Our target was a 2'-5' RNA ligase superfamily protein from Actinomycetes, with this sequence: MSAELAQAVGDDERPLVVTLALDDVSQQRLDGLRRAHFPADRNHLPAHVTLFHALPGRRVRSVRHLLADAAQEVGSFDVRVGEVMRLGRGTALRLASGELEALHARLLSRLRTELGDDALTAQDRHRLRPHVTVQNKVDPARARALAERLEVEVSPWTARAAALELWRYDGGPWSPVETLHLPSP

We started from this minibinder: DDDDDDLFELFKEQLKEEIKEMEEKIKELEEKMKKDHSEDSEKLFRKAESYLQFLKYALDILEES

Every structure and binding outcome here was predicted by computation, and none came from an assay.

The first mutant was F54P. The binder's Phe54, in its second helix, rested against the target's Pro15, Ala54 and Leu55. In the modelled complex, this variant bound far less favorably than the start, which remained our working design. No reliable pose emerged. Proline removed the aromatic ring and a backbone hydrogen-bond donor, so it probably harmed both packing and helix.

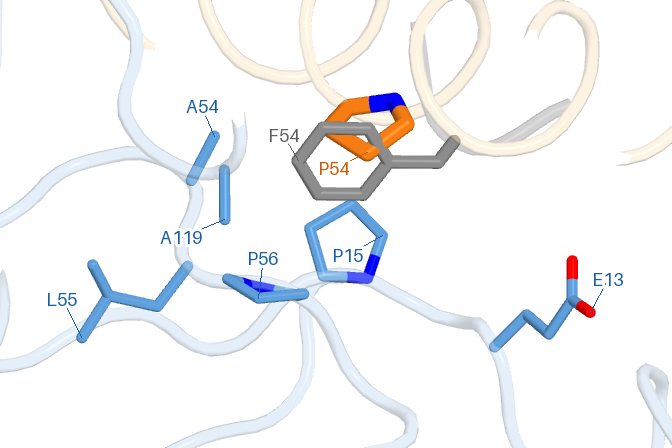
F54P near target Pro15, Ala54 and Leu55, with the old side chain gray, the new one orange and target residues blue. Throughout, dashed lines are the polar contacts of just the one model drawn; the discussion ignores those that don't recur across predictions.

Next came Q14W with A58F, one swap in each helix. The binder's Gln14 grazed target Ala122, and its Ala58 grazed target Pro15, Ala54 and Thr121. Built from the working design, this mutant was predicted to be much the weaker binder and could not be placed with confidence. Perhaps one or both large rings lacked room.

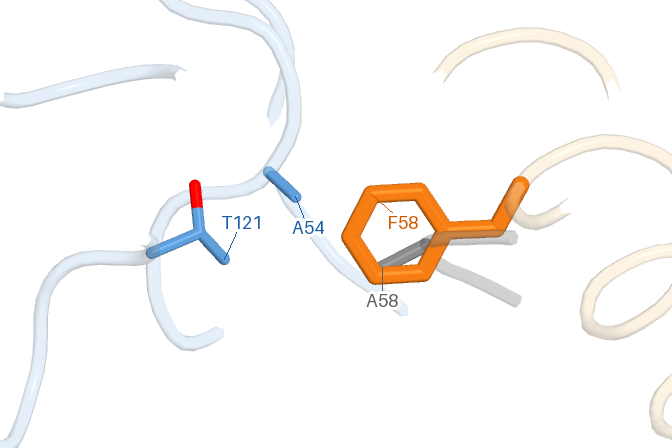
A58F beside target Ala54 and Thr121.

F54V with A58V put valines in place of the binder's Phe54, which lay on target Pro15, Ala54 and Leu55, and its lightly engaged Ala58. Predicted recognition of the target was far poorer, with no dependable pose. Valine, shorter than phenylalanine and less suited to helices than alanine, could have hurt at either site.

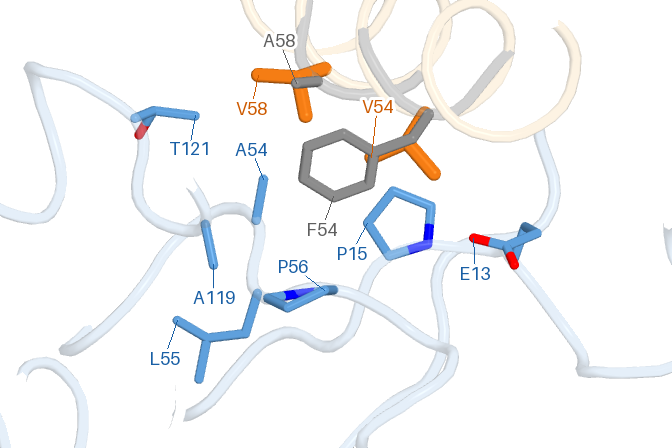
F54V and A58V laid onto the earlier design's pose, near target Pro15, Ala54, Leu55 and Thr121.

Then we had L7K with R46I. The binder's Leu7, in the first helix, leaned on target His126, while its Arg46, in the second, had no lasting partner. In simulations, this mutant bound far less favorably than the working design. Its position was uncertain, but putting a charge into a packing contact seemed the likelier cause.

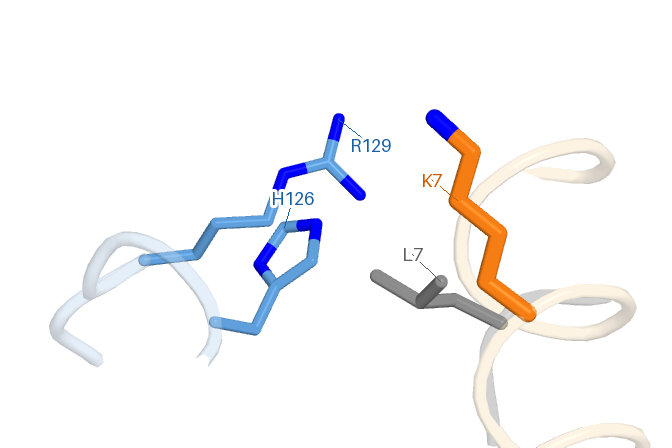
L7K laid onto the earlier design's pose, near target His126 and Arg129.

D4W changed the binder's Asp4, early in the first helix, which touched target Met85 and Arg129 and formed a salt bridge with that arginine. This mutant was predicted to be the stronger binder and became the working design. Trp4 gave up the salt bridge, kept both neighbors and also reached target Leu87 and His131. Its broad ring, suited to nonpolar surfaces and to arginine's flat face, probably more than repaid the lost charge pair.

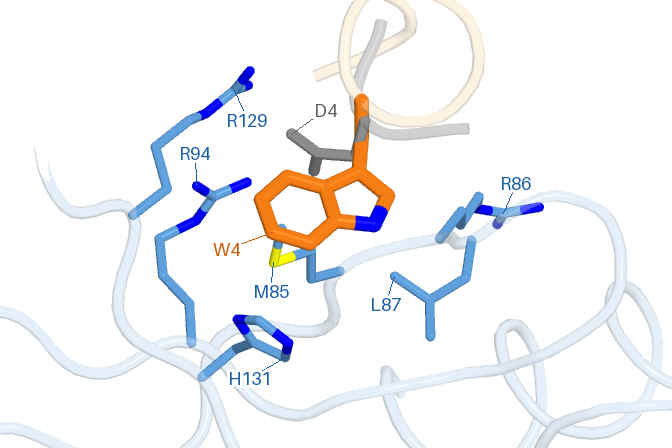
D4W among target Met85, Leu87, Arg129 and His131.

I61V trimmed one carbon from the binder's Ile61, which reached from the second helix to target Pro15, His53 and Tyr169. Computed recognition was poorer than for the working design, and no trustworthy pose appeared. Since valine preserved the branched, nonpolar chemistry, the likely difference was how fully it filled the site.

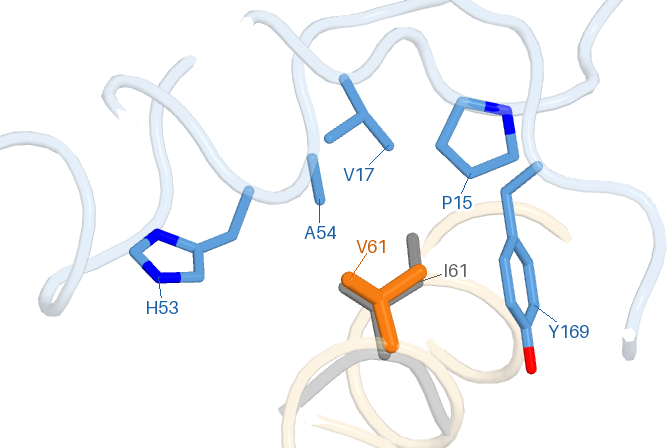
I61V near target Pro15, His53 and Tyr169.

R46K came with F54T. By now the binder's Arg46 brushed target Leu5, and its Phe54 covered target Pro15, Ala54, Leu55 and Pro56. In the modelled complex, this mutant bound far less favorably than the working design and had no clear placement. Lysine preserved the charge, so suspicion fell mainly on small, polar threonine facing a nonpolar patch.

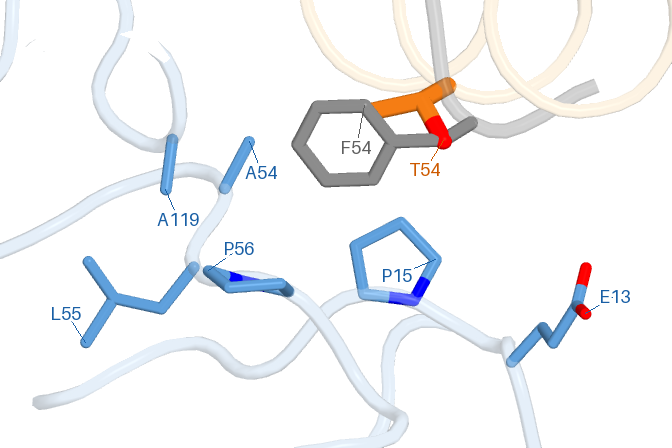
F54T near target Pro15, Ala54, Leu55 and Pro56.

E42I and Y57D both altered the second helix. The binder's Glu42 had no steady contact, while its Tyr57 lay against target Arg14, Pro15 and Tyr169. The mutant was predicted to be neither stronger nor weaker, so the working design stayed. Ile42 found no partner, and Asp57 kept target Pro15 and Tyr169 but lost Arg14. The binder's Glu64 also lost its hydrogen bond to target Tyr169. Apparently the ring at position 57 was dispensable.

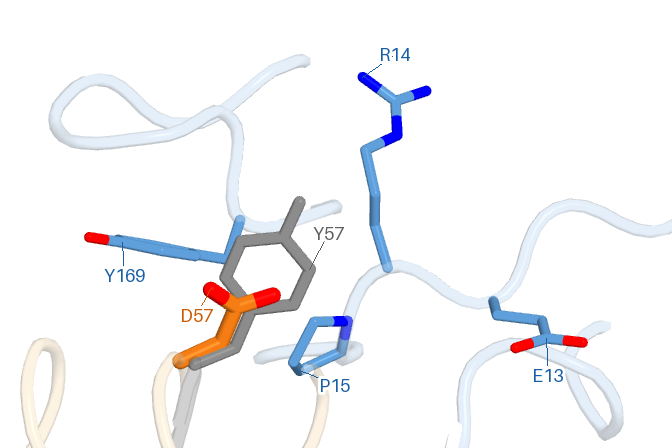
Y57D beside target Arg14, Pro15 and Tyr169.

Another mutant paired D1N with F11L. The binder's terminal Asp1 skimmed target Arg86, Arg94 and Arg129, and its first-helix Phe11 pressed against target Ala122, Gln123 and His126. Predicted recognition was poorer, and the pose was unresolved. Leucine may have covered less of that surface, or losing a negative charge near the arginines may have mattered.

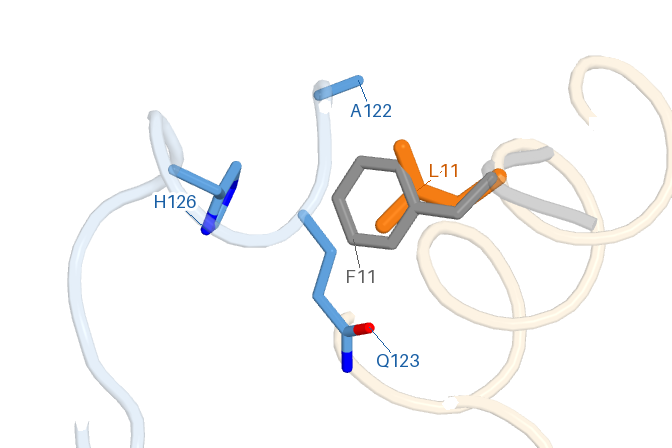
F11L beside target Ala122, Gln123 and His126.

D60E and I61D changed neighbors in the second helix. Both original residues touched target Tyr169, and Ile61 also met target Pro15 and His53. In simulations, this mutant bound far less favorably than the working design, without a convincing pose. The first swap was conservative, so the cost of burying a charge at position 61 was the more plausible explanation.

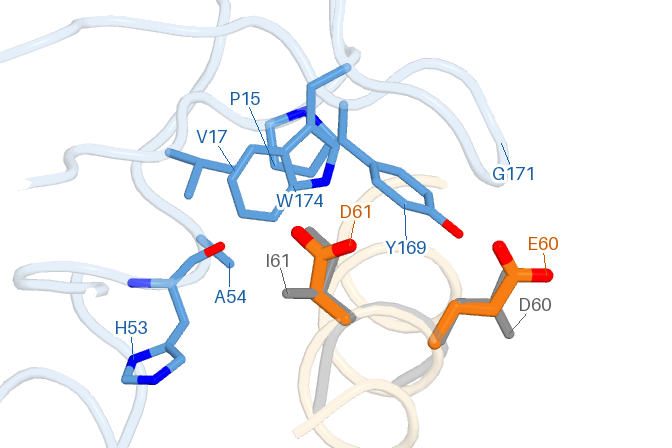
I61D and D60E laid onto the earlier design's pose, near target Pro15, His53 and Tyr169.

R46Y, S50P and A58S ran along that same helix. The binder's Ser50 sat against target Glu13, its Arg46 grazed target Leu5, and its Ala58 grazed target Ala54 and Thr121. This mutant was predicted to be a far weaker binder than the working design and could not be reliably positioned. A mid-helix proline was the natural suspect, though no mutant isolated it.

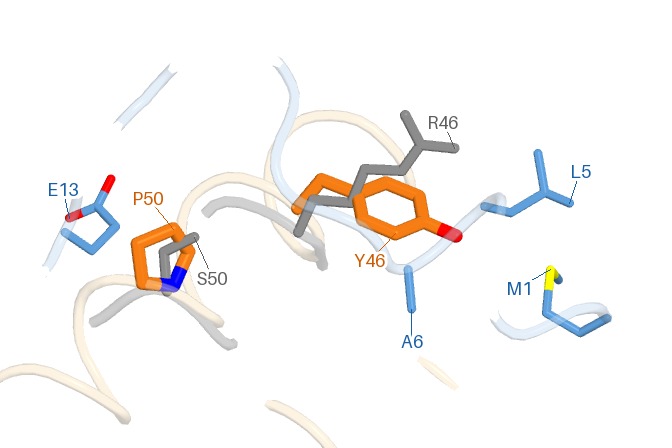
R46Y and S50P laid onto the earlier design's pose, near target Leu5 and Glu13.

L62W, E63L and E64D reworked the end of the second helix. The binder's Leu62 touched target Gln123, its Glu63 made a backbone hydrogen bond to target Lys137, and its Glu64 hydrogen-bonded to target Tyr169. Predicted recognition was better, and all three swaps entered the working design.

Both hydrogen bonds survived, while Trp62 only brushed target Gln123 and Lys137. Elsewhere, the binder's Phe54 gained target Thr121, its Ile61 gained target Ala54, and its Ser50 traded packing for a hydrogen bond with target Glu13. The helix may have settled more snugly, but no single swap could take the credit.

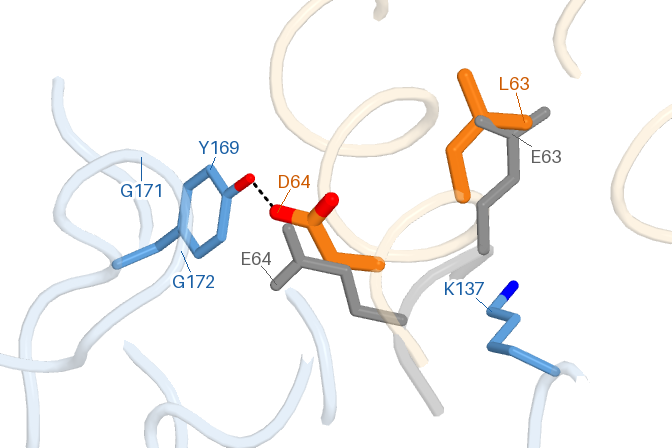
E64D and E63L near target Lys137 and Tyr169.

E30R and D60K reversed two charges. The binder's Glu30, in the first helix, had no regular partner, and its Asp60 touched target Tyr169. In the modelled complex, this mutant bound less favorably than the working design. Arg30 stayed free and Lys60 kept the tyrosine, but the binder's Trp4 lost target Leu87 and His131, while its Asp5 picked up that leucine. The added positive charge may have shifted the binder and loosened the tryptophan.

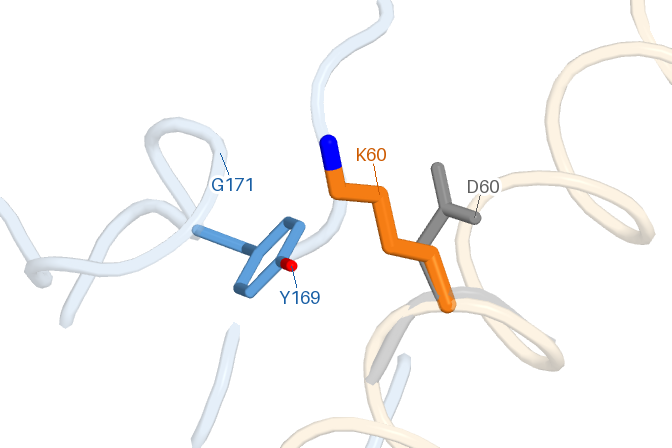
D60K beside target Tyr169 and Gly171.

F45Y and Y51R changed two second-helix aromatics. The binder's Phe45 made no sustained contact, and its Tyr51 just reached target Asp118. This mutant was predicted to be the stronger binder and became the working design.

Tyr45 remained unengaged, while Arg51 hydrogen-bonded to the backbone of target Asp118. The binder's Trp62 settled against target His53 and Gln123, and its Leu7 reached target Arg129. These gains plausibly outweighed the hydrogen bonds lost from binder Leu63 and Ser65 to target Lys137, and from binder Asp64 to target Tyr169.

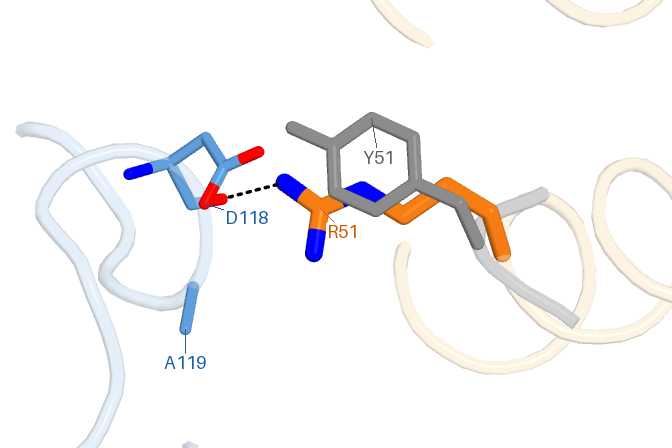
Y51R beside target Asp118 and Ala119.

Y57D then returned, this time with K34E. The binder's Tyr57 still lay on target Arg14, Pro15 and Tyr169, while its first-helix Lys34 had no steady partner. Predicted recognition was better, and both swaps were kept.

Glu34 made no lasting contact, and Asp57 again held target Pro15 and Tyr169. The binder's Asp1 gained target Met85, while its Asp60 lost target Tyr169. These contacts did not explain the gain. Extra negative charge may have helped, but Y57D had come out even earlier, with another partner and background.

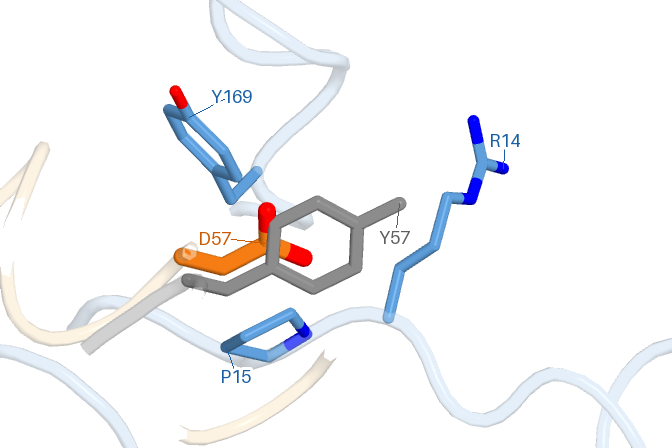
Y57D near target Arg14, Pro15 and Tyr169.

That mutant was the best overall, predicted to bind far better than the start and with a confidently modelled interface. It carried D4W, K34E, F45Y, Y51R, Y57D, L62W, E63L and E64D, giving this sequence: DDDWDDLFELFKEQLKEEIKEMEEKIKELEEKMEKDHSEDSEKLYRKAESRLQFLKDALDIWLDS

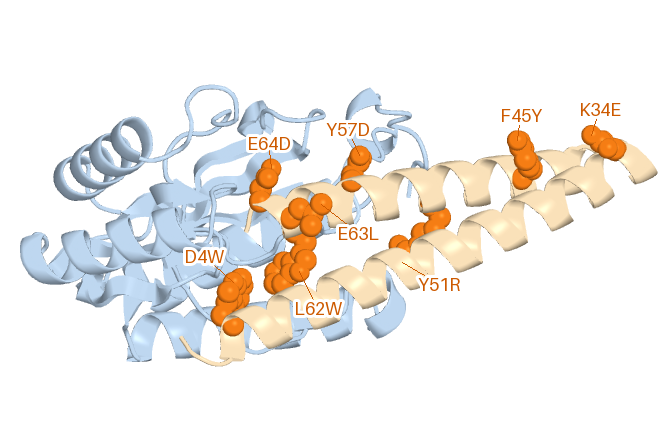
The final complex, with the target pale blue, the binder pale orange and side chains that differ from the start as orange spheres.

So what did this target want? The predictions favored substantial nonpolar side chains on both binder helices. On the first, that meant tryptophan at position 4, against target Met85, Leu87, Arg129 and His131, the only gain traced to a single swap. Alongside it, the binder's Leu7 and Phe11 covered the surface around target His126. On the second, it meant phenylalanine at 54, over target Pro15, Ala54, Leu55 and Thr121, and a full-sized isoleucine at 61, against target Pro15, His53 and Tyr169. The binder's Trp62 extended that packing to target His53 and Gln123.

Around those anchors, the favored design was polar and often acidic. Its Asp3 and Asp64 formed salt bridges with target Arg129 and Lys137, respectively. Its Ser50 hydrogen-bonded to target Glu13, and its Ser65 to target His53 and Asn136. Binder position 57 accepted either tyrosine or aspartate.

The predictions argued against shrinking binder positions 54 or 61, or putting proline in the second helix. More tentatively, because those swaps came in combinations, they also discouraged replacing the binder's Ala58, shortening its Phe11, or adding positive charge at its positions 7, 30 or 60.